# Reading side-chain swaps in a minibinder

The target is a polyketide cyclase/dehydrase/lipid transport protein from Mycobacteriales.

Target sequence: MERLPYIDQYSRIVTADRERTWAALLRSMCRDPDDLRTAPAGFAVGEINPPRRLTFEGHHRFSRYALVFSLSEAESGRTALTAESRAEFPGVAGRVYRALVIGSGGHRVMVRRLLRRIATAAERSPA

Starting minibinder sequence: PLTVAGLRTPGGGRYLVRAFRRSVREAARRATGLAAVDEAHRRLRRHLSPDYAEALDEVFADPAFREWVLRLMRQ

The predicted pose of the binder on its target:
């Protein structure tokens, strides 16, 4: 019922339309883009609303988390691709984990790299 | 050096973050691979109170976290 606490979000303009960007998102995240059970280790697909929104959810010892991808139209037939992170970090170990991963800026770097990889894949796809 | 007080207040996260970044950088100069991750863990541990050092040990024991640190070192 209650949403996980908001952490951050990062956006990027992709020089491709939403359908191509959506396909690239699936190819980048899933081993088989036609089988959502092939989500990356530690994630399962949650809510999905093609080609606009795709949520990955997961948990481990230090965190319960979600990564929400949103695709909206931008100028000139491009796509605004946004990755929103939500998470909770229970206990002292969770707080340490959050400081090291989020507070250090490492999470930001990794998410921005992921968005760049998705964008590149979308932009290389045939129309 | 970063004080333990940084882990007990909201403002203290900055000190832990600085200590972590420095520990990772120094460890990467001294070792490679998982040995560098162990070195970073050891260096950072010195800055923490016993309770937080124990929590740090739990975090650094996690294989996924260790891999994440390796990726950070390669930047």
């Amino acid at each position: 019922m209650e949403r996980l606490p908001y952490i951050d979000q990062y956006s990027r303009i992709v020089t491709a339309d939403r359908e191509r960007t959506w396909a690239a998102l699936l190819r980048s995240m899933c081993r088989d883009p036609d089988d959502l059970r092939t989500a990356p280790a530690g994630f399962a697909v949650g809510e999905i609303n093609p080609p606009r929104r795709l949520t990955f959810e997961g948990h481990h010892r230090f965190s319960r988390y979600a990564l929400v991808f949103s695709l909206s139209e931008a100028e000139s037939g491009r796509t605004a691709l946004t990755a929103e992170s939500r998470a909770e970090f229970p206990g002292v170990a969770g707080r340490v984990y959050r400081a090291l991963v989020i507070g250090s800026g490492g999470h930001r770097v990794m998410v921005r790299r992921l968005l760049r990889r998705i964008a590149t894949a979308a932009e290389r796809s045939p129309a | 050096p970063l004080t333990v007080a940084g882990l007990r207040t909201p403002g203290g996260g900055r000190y832990l973050v600085r200590a972590f970044r420095r520990s990772v950088r120094e460890a990467a100069r001294r070792a490679t691979g998982l040995a560098a991750v162990d070195e970073a863990h050891r260096r950072l541990r010195r800055h923490l109170s016993p309770d937080y050092a124990e929590a740090l040990d739990e975090v650094f024991a996690d294989p996924a976290f260790r891999e994440w640190v390796l990726r950070l070192m390669r930047q």

All structures and binding outcomes here are computed predictions, not measurements.

## 1. Arg21→Leu

Per the model, Arg21→Leu probably lowers affinity relative to the starting design, which is the incumbent until a variant beats it. In binder helix 2, Arg21 rests against target Ser104 and hydrogen-bonds to its backbone. A leucine side chain cannot donate that bond, which may explain the loss, although the variant has no reliable bound structure to inspect.

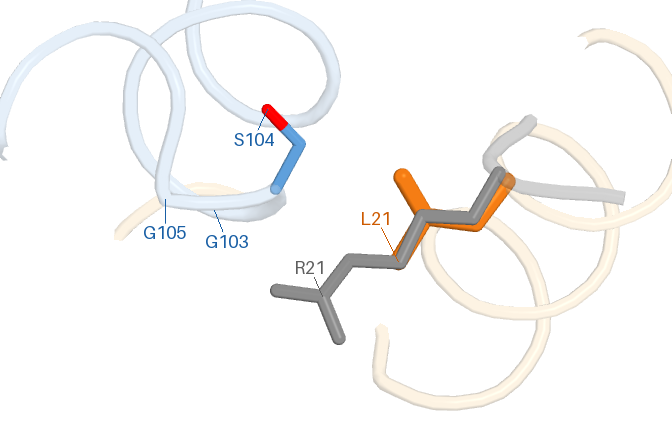
Arg21→Leu near target Gly103, Ser104 and Gly105, with the old side chain in gray, the new one in orange and target residues in blue. These views use one predicted model apiece and draw its polar contacts as dashes; a bond that most other predictions lack is treated as absent in the text.

## 2. Arg21→Trp

Computationally, the binder carrying Arg21→Trp binds far less favorably than the incumbent. The model cannot place it on the target with confidence. Tryptophan has a hydrogen-bond donor, but one fixed in a bulky ring is presumably a poor substitute for arginine's flexible reach toward the backbone of target Ser104. Arg21 stays.

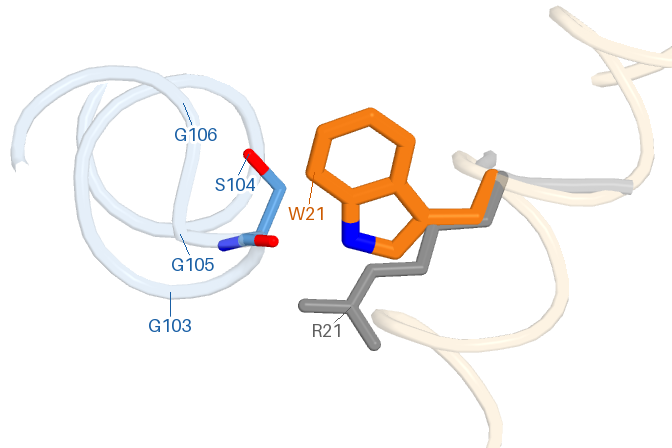
Arg21→Trp, overlaid on the incumbent's pose, beside target residues Gly103 through Gly106.

## 3. Gln75→Arg

Placed in the incumbent, Gln75→Arg seems unfavorable to predicted binding and is dropped. Gln75, the binder's last residue, only grazes target Arg113. Arginine here could bring two positive charges together, but the variant's placement is uncertain, so repulsion remains a guess.

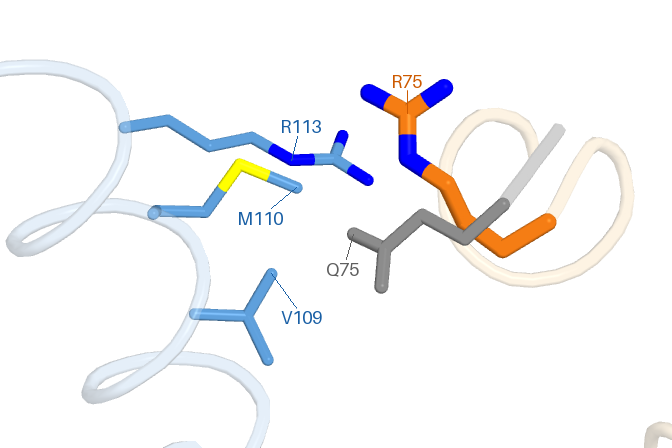
Gln75→Arg with target Val109, Met110 and Arg113.

## 4. Val59→His

Relative to the incumbent, Val59→His greatly weakens the modelled association. Val59, in binder helix 4, nestles against the aromatic rings of target Phe62 and Tyr97. Histidine is larger and more polar, and either property might disturb that fit. No dependable complex emerges, and valine is kept.

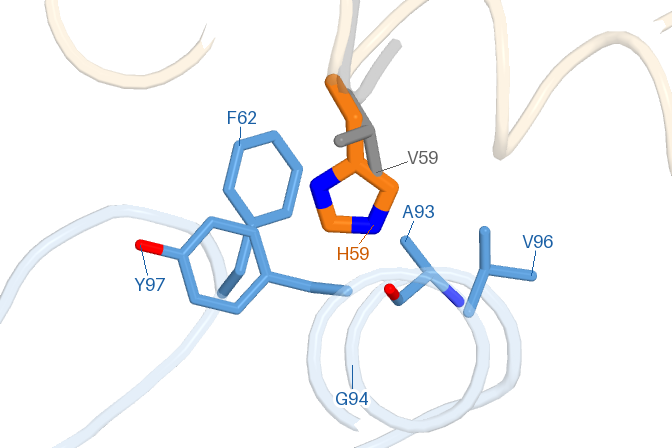
Val59→His, overlaid on the incumbent's pose, among target Phe62, Ala93, Val96 and Tyr97.

## 5. Val59→Trp

According to the model, Val59→Trp probably lowers affinity sharply, so the incumbent stands. A large ring might look like a natural partner for target Phe62 and Tyr97, yet the variant finds no convincing binding position. A likely reading is that the space valine occupies cannot hold so much bulk.

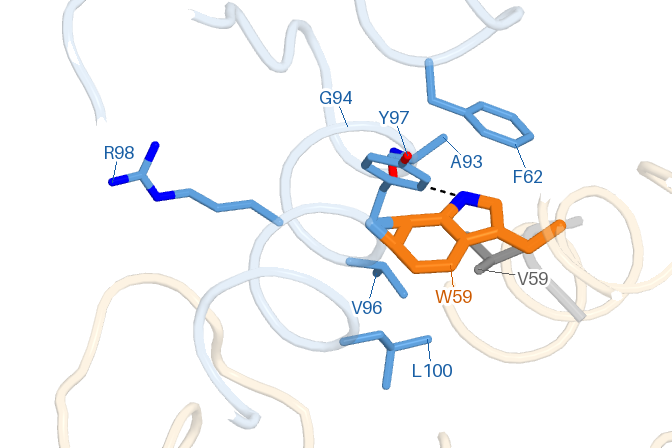
Val59→Trp with target residues including Phe62, Val96, Tyr97 and Leu100.

## 6. Phe65→Gln

The binder carrying Phe65→Gln is computed to bind much less favorably than the incumbent and is set aside. From binder helix 5, Phe65 covers a hydrophobic patch formed by target Tyr97, Leu100 and Val101. Glutamine's contacts cannot be assigned reliably, but a polar amide probably makes a poor cover, since burying it sacrifices hydrogen bonds to water.

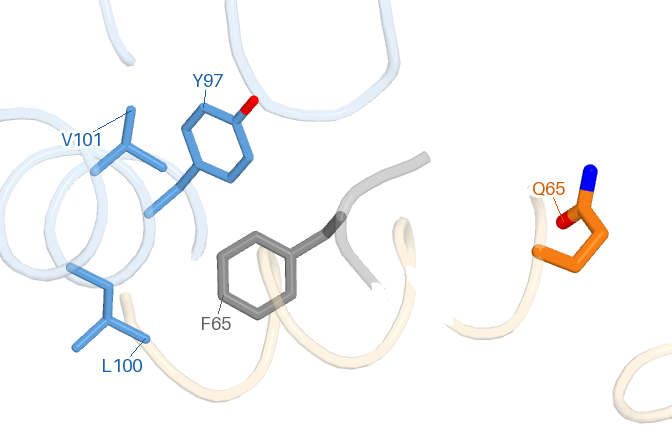
Phe65→Gln, overlaid on the incumbent's pose, facing target Tyr97, Leu100 and Val101.

## 7. Tyr52→Trp

It seems that Tyr52→Trp is roughly neutral for predicted binding. Tyr52, in binder helix 4, lies against target Val92. Tryptophan keeps that contact and extends to target Val96, while binder Val59 picks up target Ala93. The extra contact brings no clear benefit, so the incumbent keeps tyrosine.

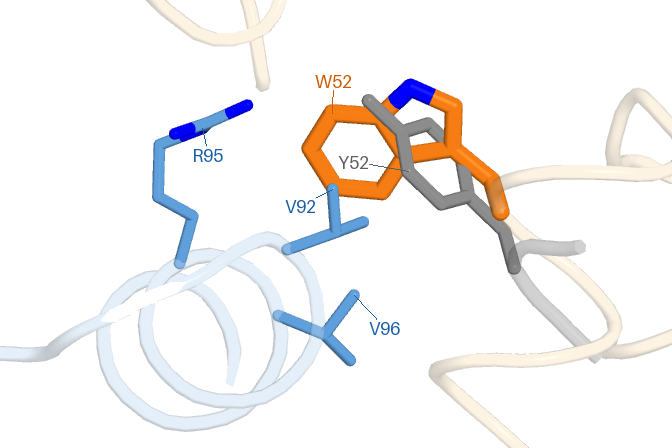
Tyr52→Trp beside target Val92, Arg95 and Val96.

## 8. Val59→Tyr

Compared with the incumbent, Val59→Tyr severely weakens the predicted association and is discarded. Valine's packing against target Phe62 and Tyr97 gives way to an uncertain arrangement. As with histidine and tryptophan, the result suggests that a ring is too large for this position.

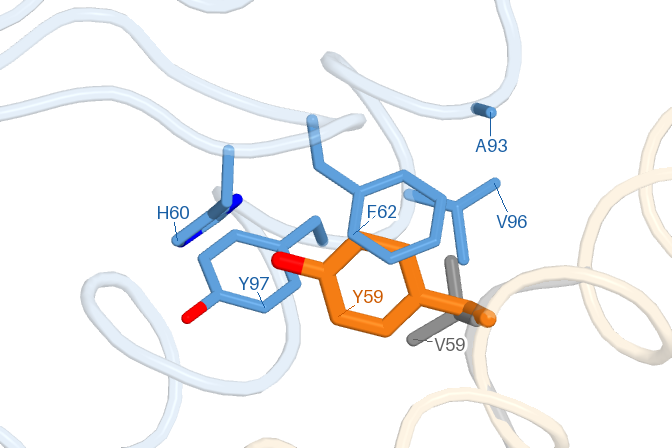
Val59→Tyr, overlaid on the incumbent's pose, near target His60, Phe62 and Tyr97.

## 9. Val59→Thr

Per the model, Val59→Thr probably costs a great deal of affinity, and valine stays. Threonine nearly copies valine's shape, with a hydroxyl replacing one methyl group, so bulk is an unlikely cause. Although there is no trustworthy structure of this variant, the comparison suggests that the site beside target Phe62 and Tyr97 requires a nonpolar side chain as well as a compact one.

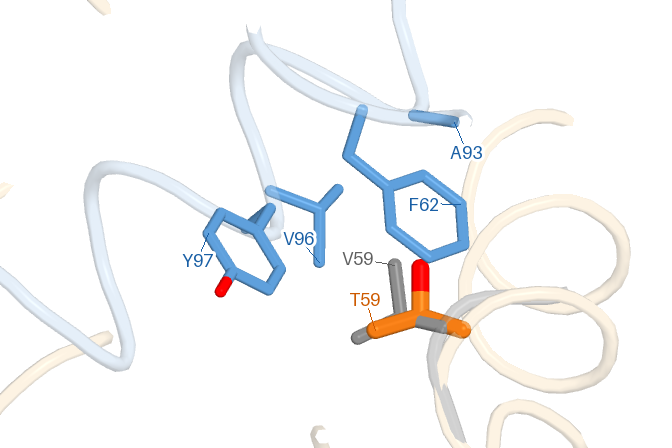
Val59→Thr, overlaid on the incumbent's pose, with target Phe62, Ala93, Val96 and Tyr97.

## 10. Leu16→Tyr

Computationally, the Leu16→Tyr variant binds far less well than the incumbent. Leu16, in binder helix 2, contacts target Ala99. Alanine's small side chain lets helices approach closely, perhaps leaving no room for a long ring with a polar tip. The model offers no firm placement for the variant, and leucine is retained.

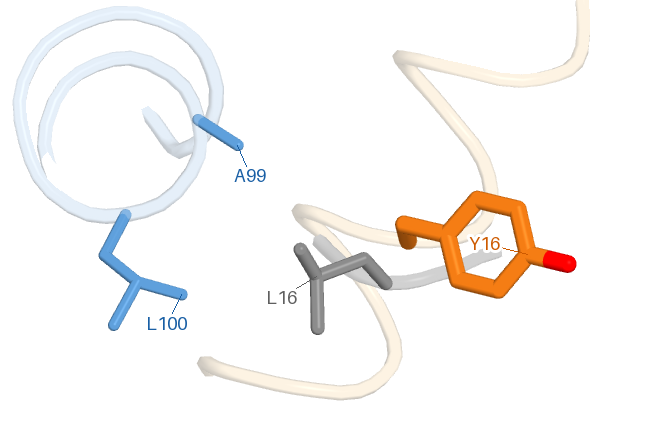
Leu16→Tyr, overlaid on the incumbent's pose, next to target Ala99 and Leu100.

## 11. Asp62→Arg

Introduced into the incumbent, Asp62→Arg appears highly unfavorable to predicted binding and is not kept. The binder's Asp62 sits in a loop and leans on the target's Phe62. Arginine adds length and reverses the charge near target Arg61, so crowding or repulsion could be responsible. With the bound arrangement unresolved, the two cannot be separated.

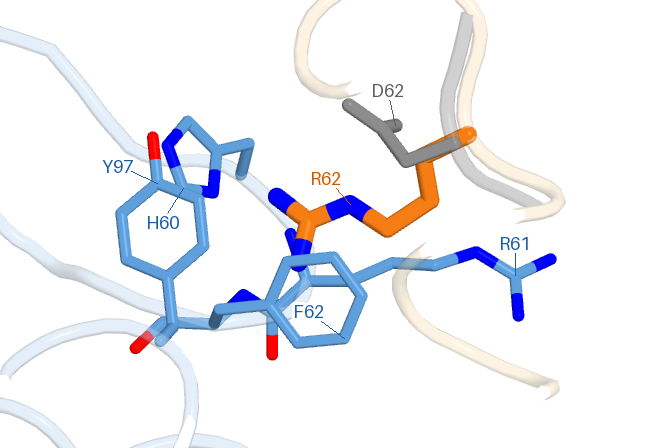
Binder Asp62→Arg, overlaid on the incumbent's pose, near target His60, Arg61, Phe62 and Tyr97.

## 12. Arg71→Met

Relative to the incumbent, Arg71→Met strengthens the predicted association. Arg71, in binder helix 5, has no consistent contact with the target, whereas methionine settles against target Met110. Binder Val17 also gains contact with target Ala99. Replacing a charge with a flexible, nonpolar side chain plausibly extends the hydrophobic interface. This variant becomes the incumbent.

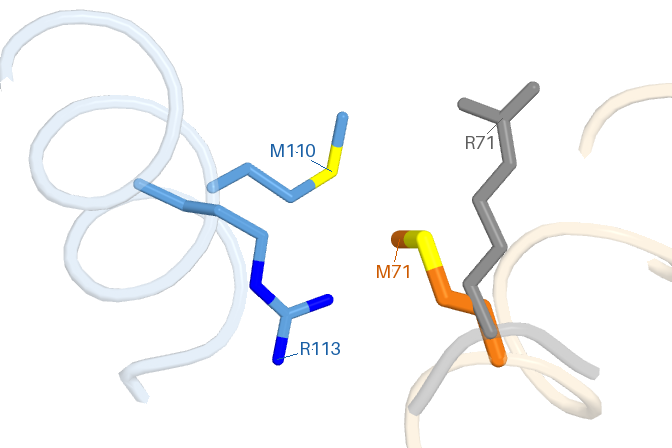
Arg71→Met with target Met110 and Arg113.

## 13. Val59→Leu

The model indicates that Val59→Leu probably reduces affinity by a wide margin. Leucine preserves the contacts with target Phe62 and Tyr97 and adds target Val96, so the contacts alone do not explain the drop. It is one carbon larger than valine and branches farther from the backbone, which may strain a tight fit. The incumbent keeps Val59.

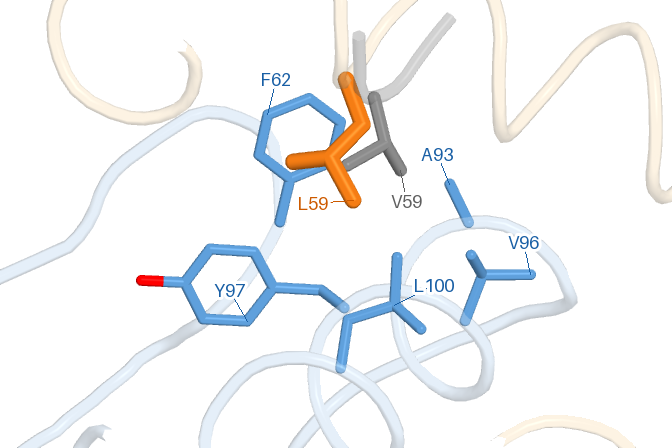
Val59→Leu among target Phe62, Ala93, Val96, Tyr97 and Leu100.

## 14. Tyr52→Ile

The binder carrying Tyr52→Ile is computed to bind more favorably than the incumbent. In that incumbent, Tyr52 contacts target Val92 and Val96. Isoleucine only brushes them, while binder Leu16 now reaches target Val96. The benefit may therefore be indirect, with a smaller side chain allowing its neighbors to fit better. Ile52 joins Met71 in the new incumbent.

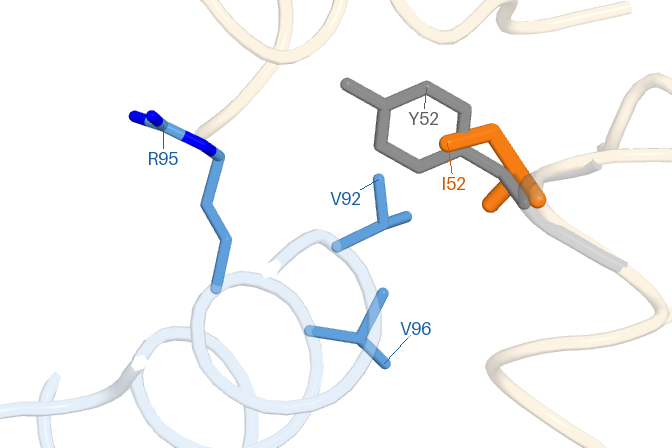
Tyr52→Ile beside target Val92, Arg95 and Val96.

## 15. Val17→Glu

It seems that Val17→Glu is of little consequence for predicted binding. From binder helix 2, Val17 touches target Ala99, Gly103 and Ser104. Glutamate retains Ala99 and Gly103, but the Ser104 contact goes, as does binder Arg21's hydrogen bond to that residue. The contacts do not show why these losses are tolerated. With no clear gain, Val17 stays.

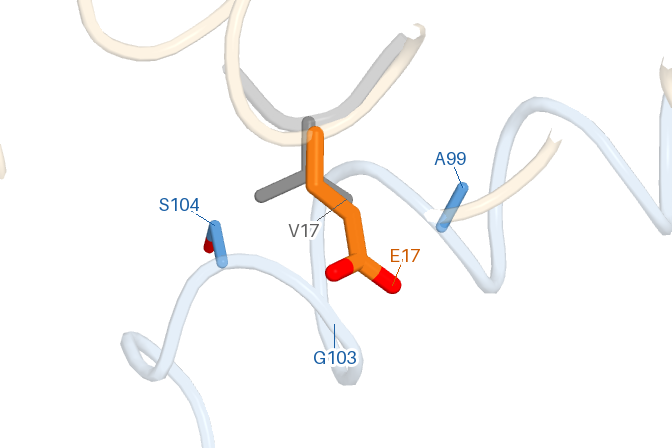
Val17→Glu facing target Ala99, Gly103 and Ser104.

## 16. Arg8→Leu

Against the incumbent, Arg8→Leu weakens the modelled association and is dropped. Arg8, in binder helix 1, lies close to another positive residue, target Arg95. Leucine removes that pairing and makes contact with Arg95, which would ordinarily look helpful. The result is not explained by the contacts, though arginine may have a role within the binder itself.

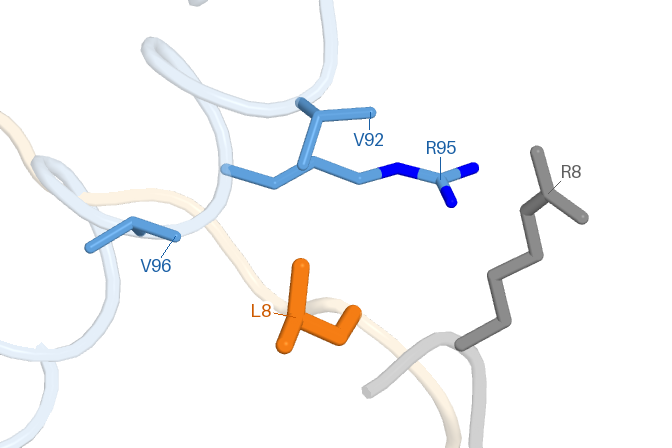
Arg8→Leu near target Val92, Arg95 and Val96.

## 17. Leu44→Glu

Per the model, Leu44→Glu probably lowers affinity. Leu44, in binder helix 3, presses against target Leu100. Glutamate hardly reaches that residue, and binder Trp68 loses it too. Elsewhere, binder Ala55, Leu56 and Glu58 gain contacts with target Val96, Leu100 and Phe62, respectively. These apparently fail to offset placing a charge beside a hydrophobic patch, and Leu44 remains.

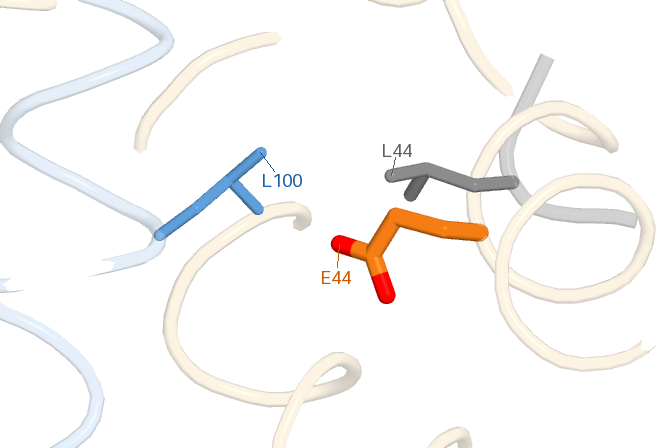
Leu44→Glu with target Leu100.

## 18. Trp68→Phe

Computationally, the binder carrying Trp68→Phe binds far more favorably than the incumbent. Trp68, in binder helix 5, contacts target Leu100, Val101 and Gly106. Phenylalanine keeps these and adds target Met110. Binder Met71 also gains target Gly106 and binder Glu58 gains target Phe62, while binder Val17 loses target Ser104. The smaller ring may let helix 5 seat more snugly. The swap is carried forward.

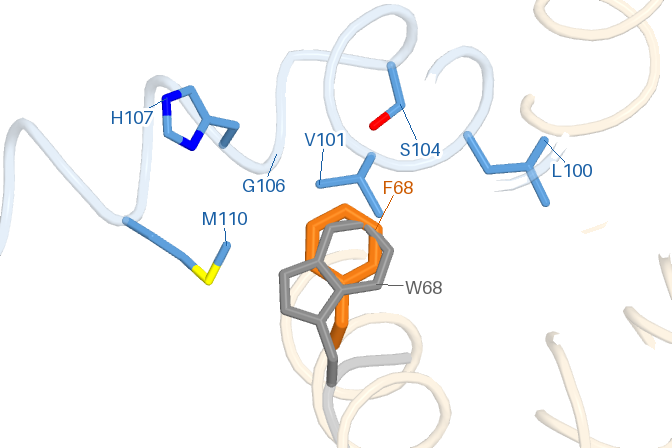
Trp68→Phe with target residues including Leu100, Val101, Gly106 and Met110.

## What the predictions favor for this target

The best design of the series combines Arg71→Met, Tyr52→Ile and Trp68→Phe. It is predicted to bind far better than the starting design, and its interface is modelled with confidence.

Final sequence: PLTVAGLRTPGGGRYLVRAFRRSVREAARRATGLAAVDEAHRRLRRHLSPDIAEALDEVFADPAFREFVLMLMRQ

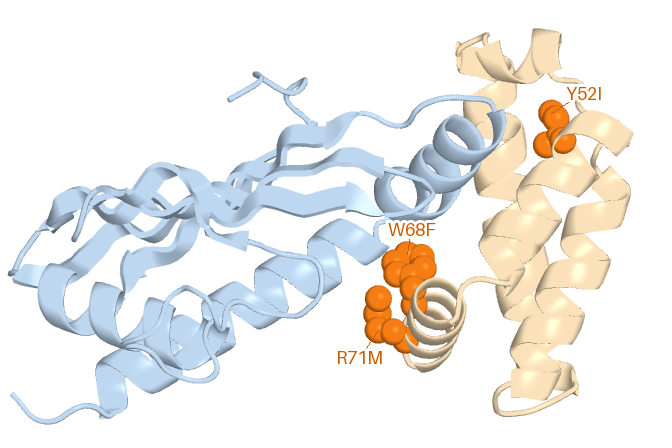
The final complex, with the target in pale blue, the binder in pale orange and the side chains that differ from the start as orange spheres.

The predictions favor closely fitted nonpolar side chains along the target's helical surface from Val92 to Met110. Binder Leu16, Phe20, Leu44, Phe65 and Phe68 gather around target Leu100, and binder Phe68 and Met71 extend the coverage to target Met110. Moderate size is preferred: phenylalanine over tryptophan at binder position 68, isoleucine over tyrosine at 52 and leucine over tyrosine at 16. Against target Phe62 and Tyr97, binder Val59 far outperforms every replacement tried.

Polar contacts flank this core. Arginine, which hydrogen-bonds to the backbone of target Ser104, is favored at binder position 21, although one variant loses that bond at no clear cost. Binder Glu58 forms a salt bridge with target Arg61 in the final model, but no swap tests its contribution.

The predictions argue against added bulk or polarity at binder position 59, glutamate at 44, glutamine at 65, leucine at 8, and arginine at 62 or 75, both of which lie near target arginines. Overall they favor side chains that match the size and chemistry of their site, even when an alternative touches more of the target.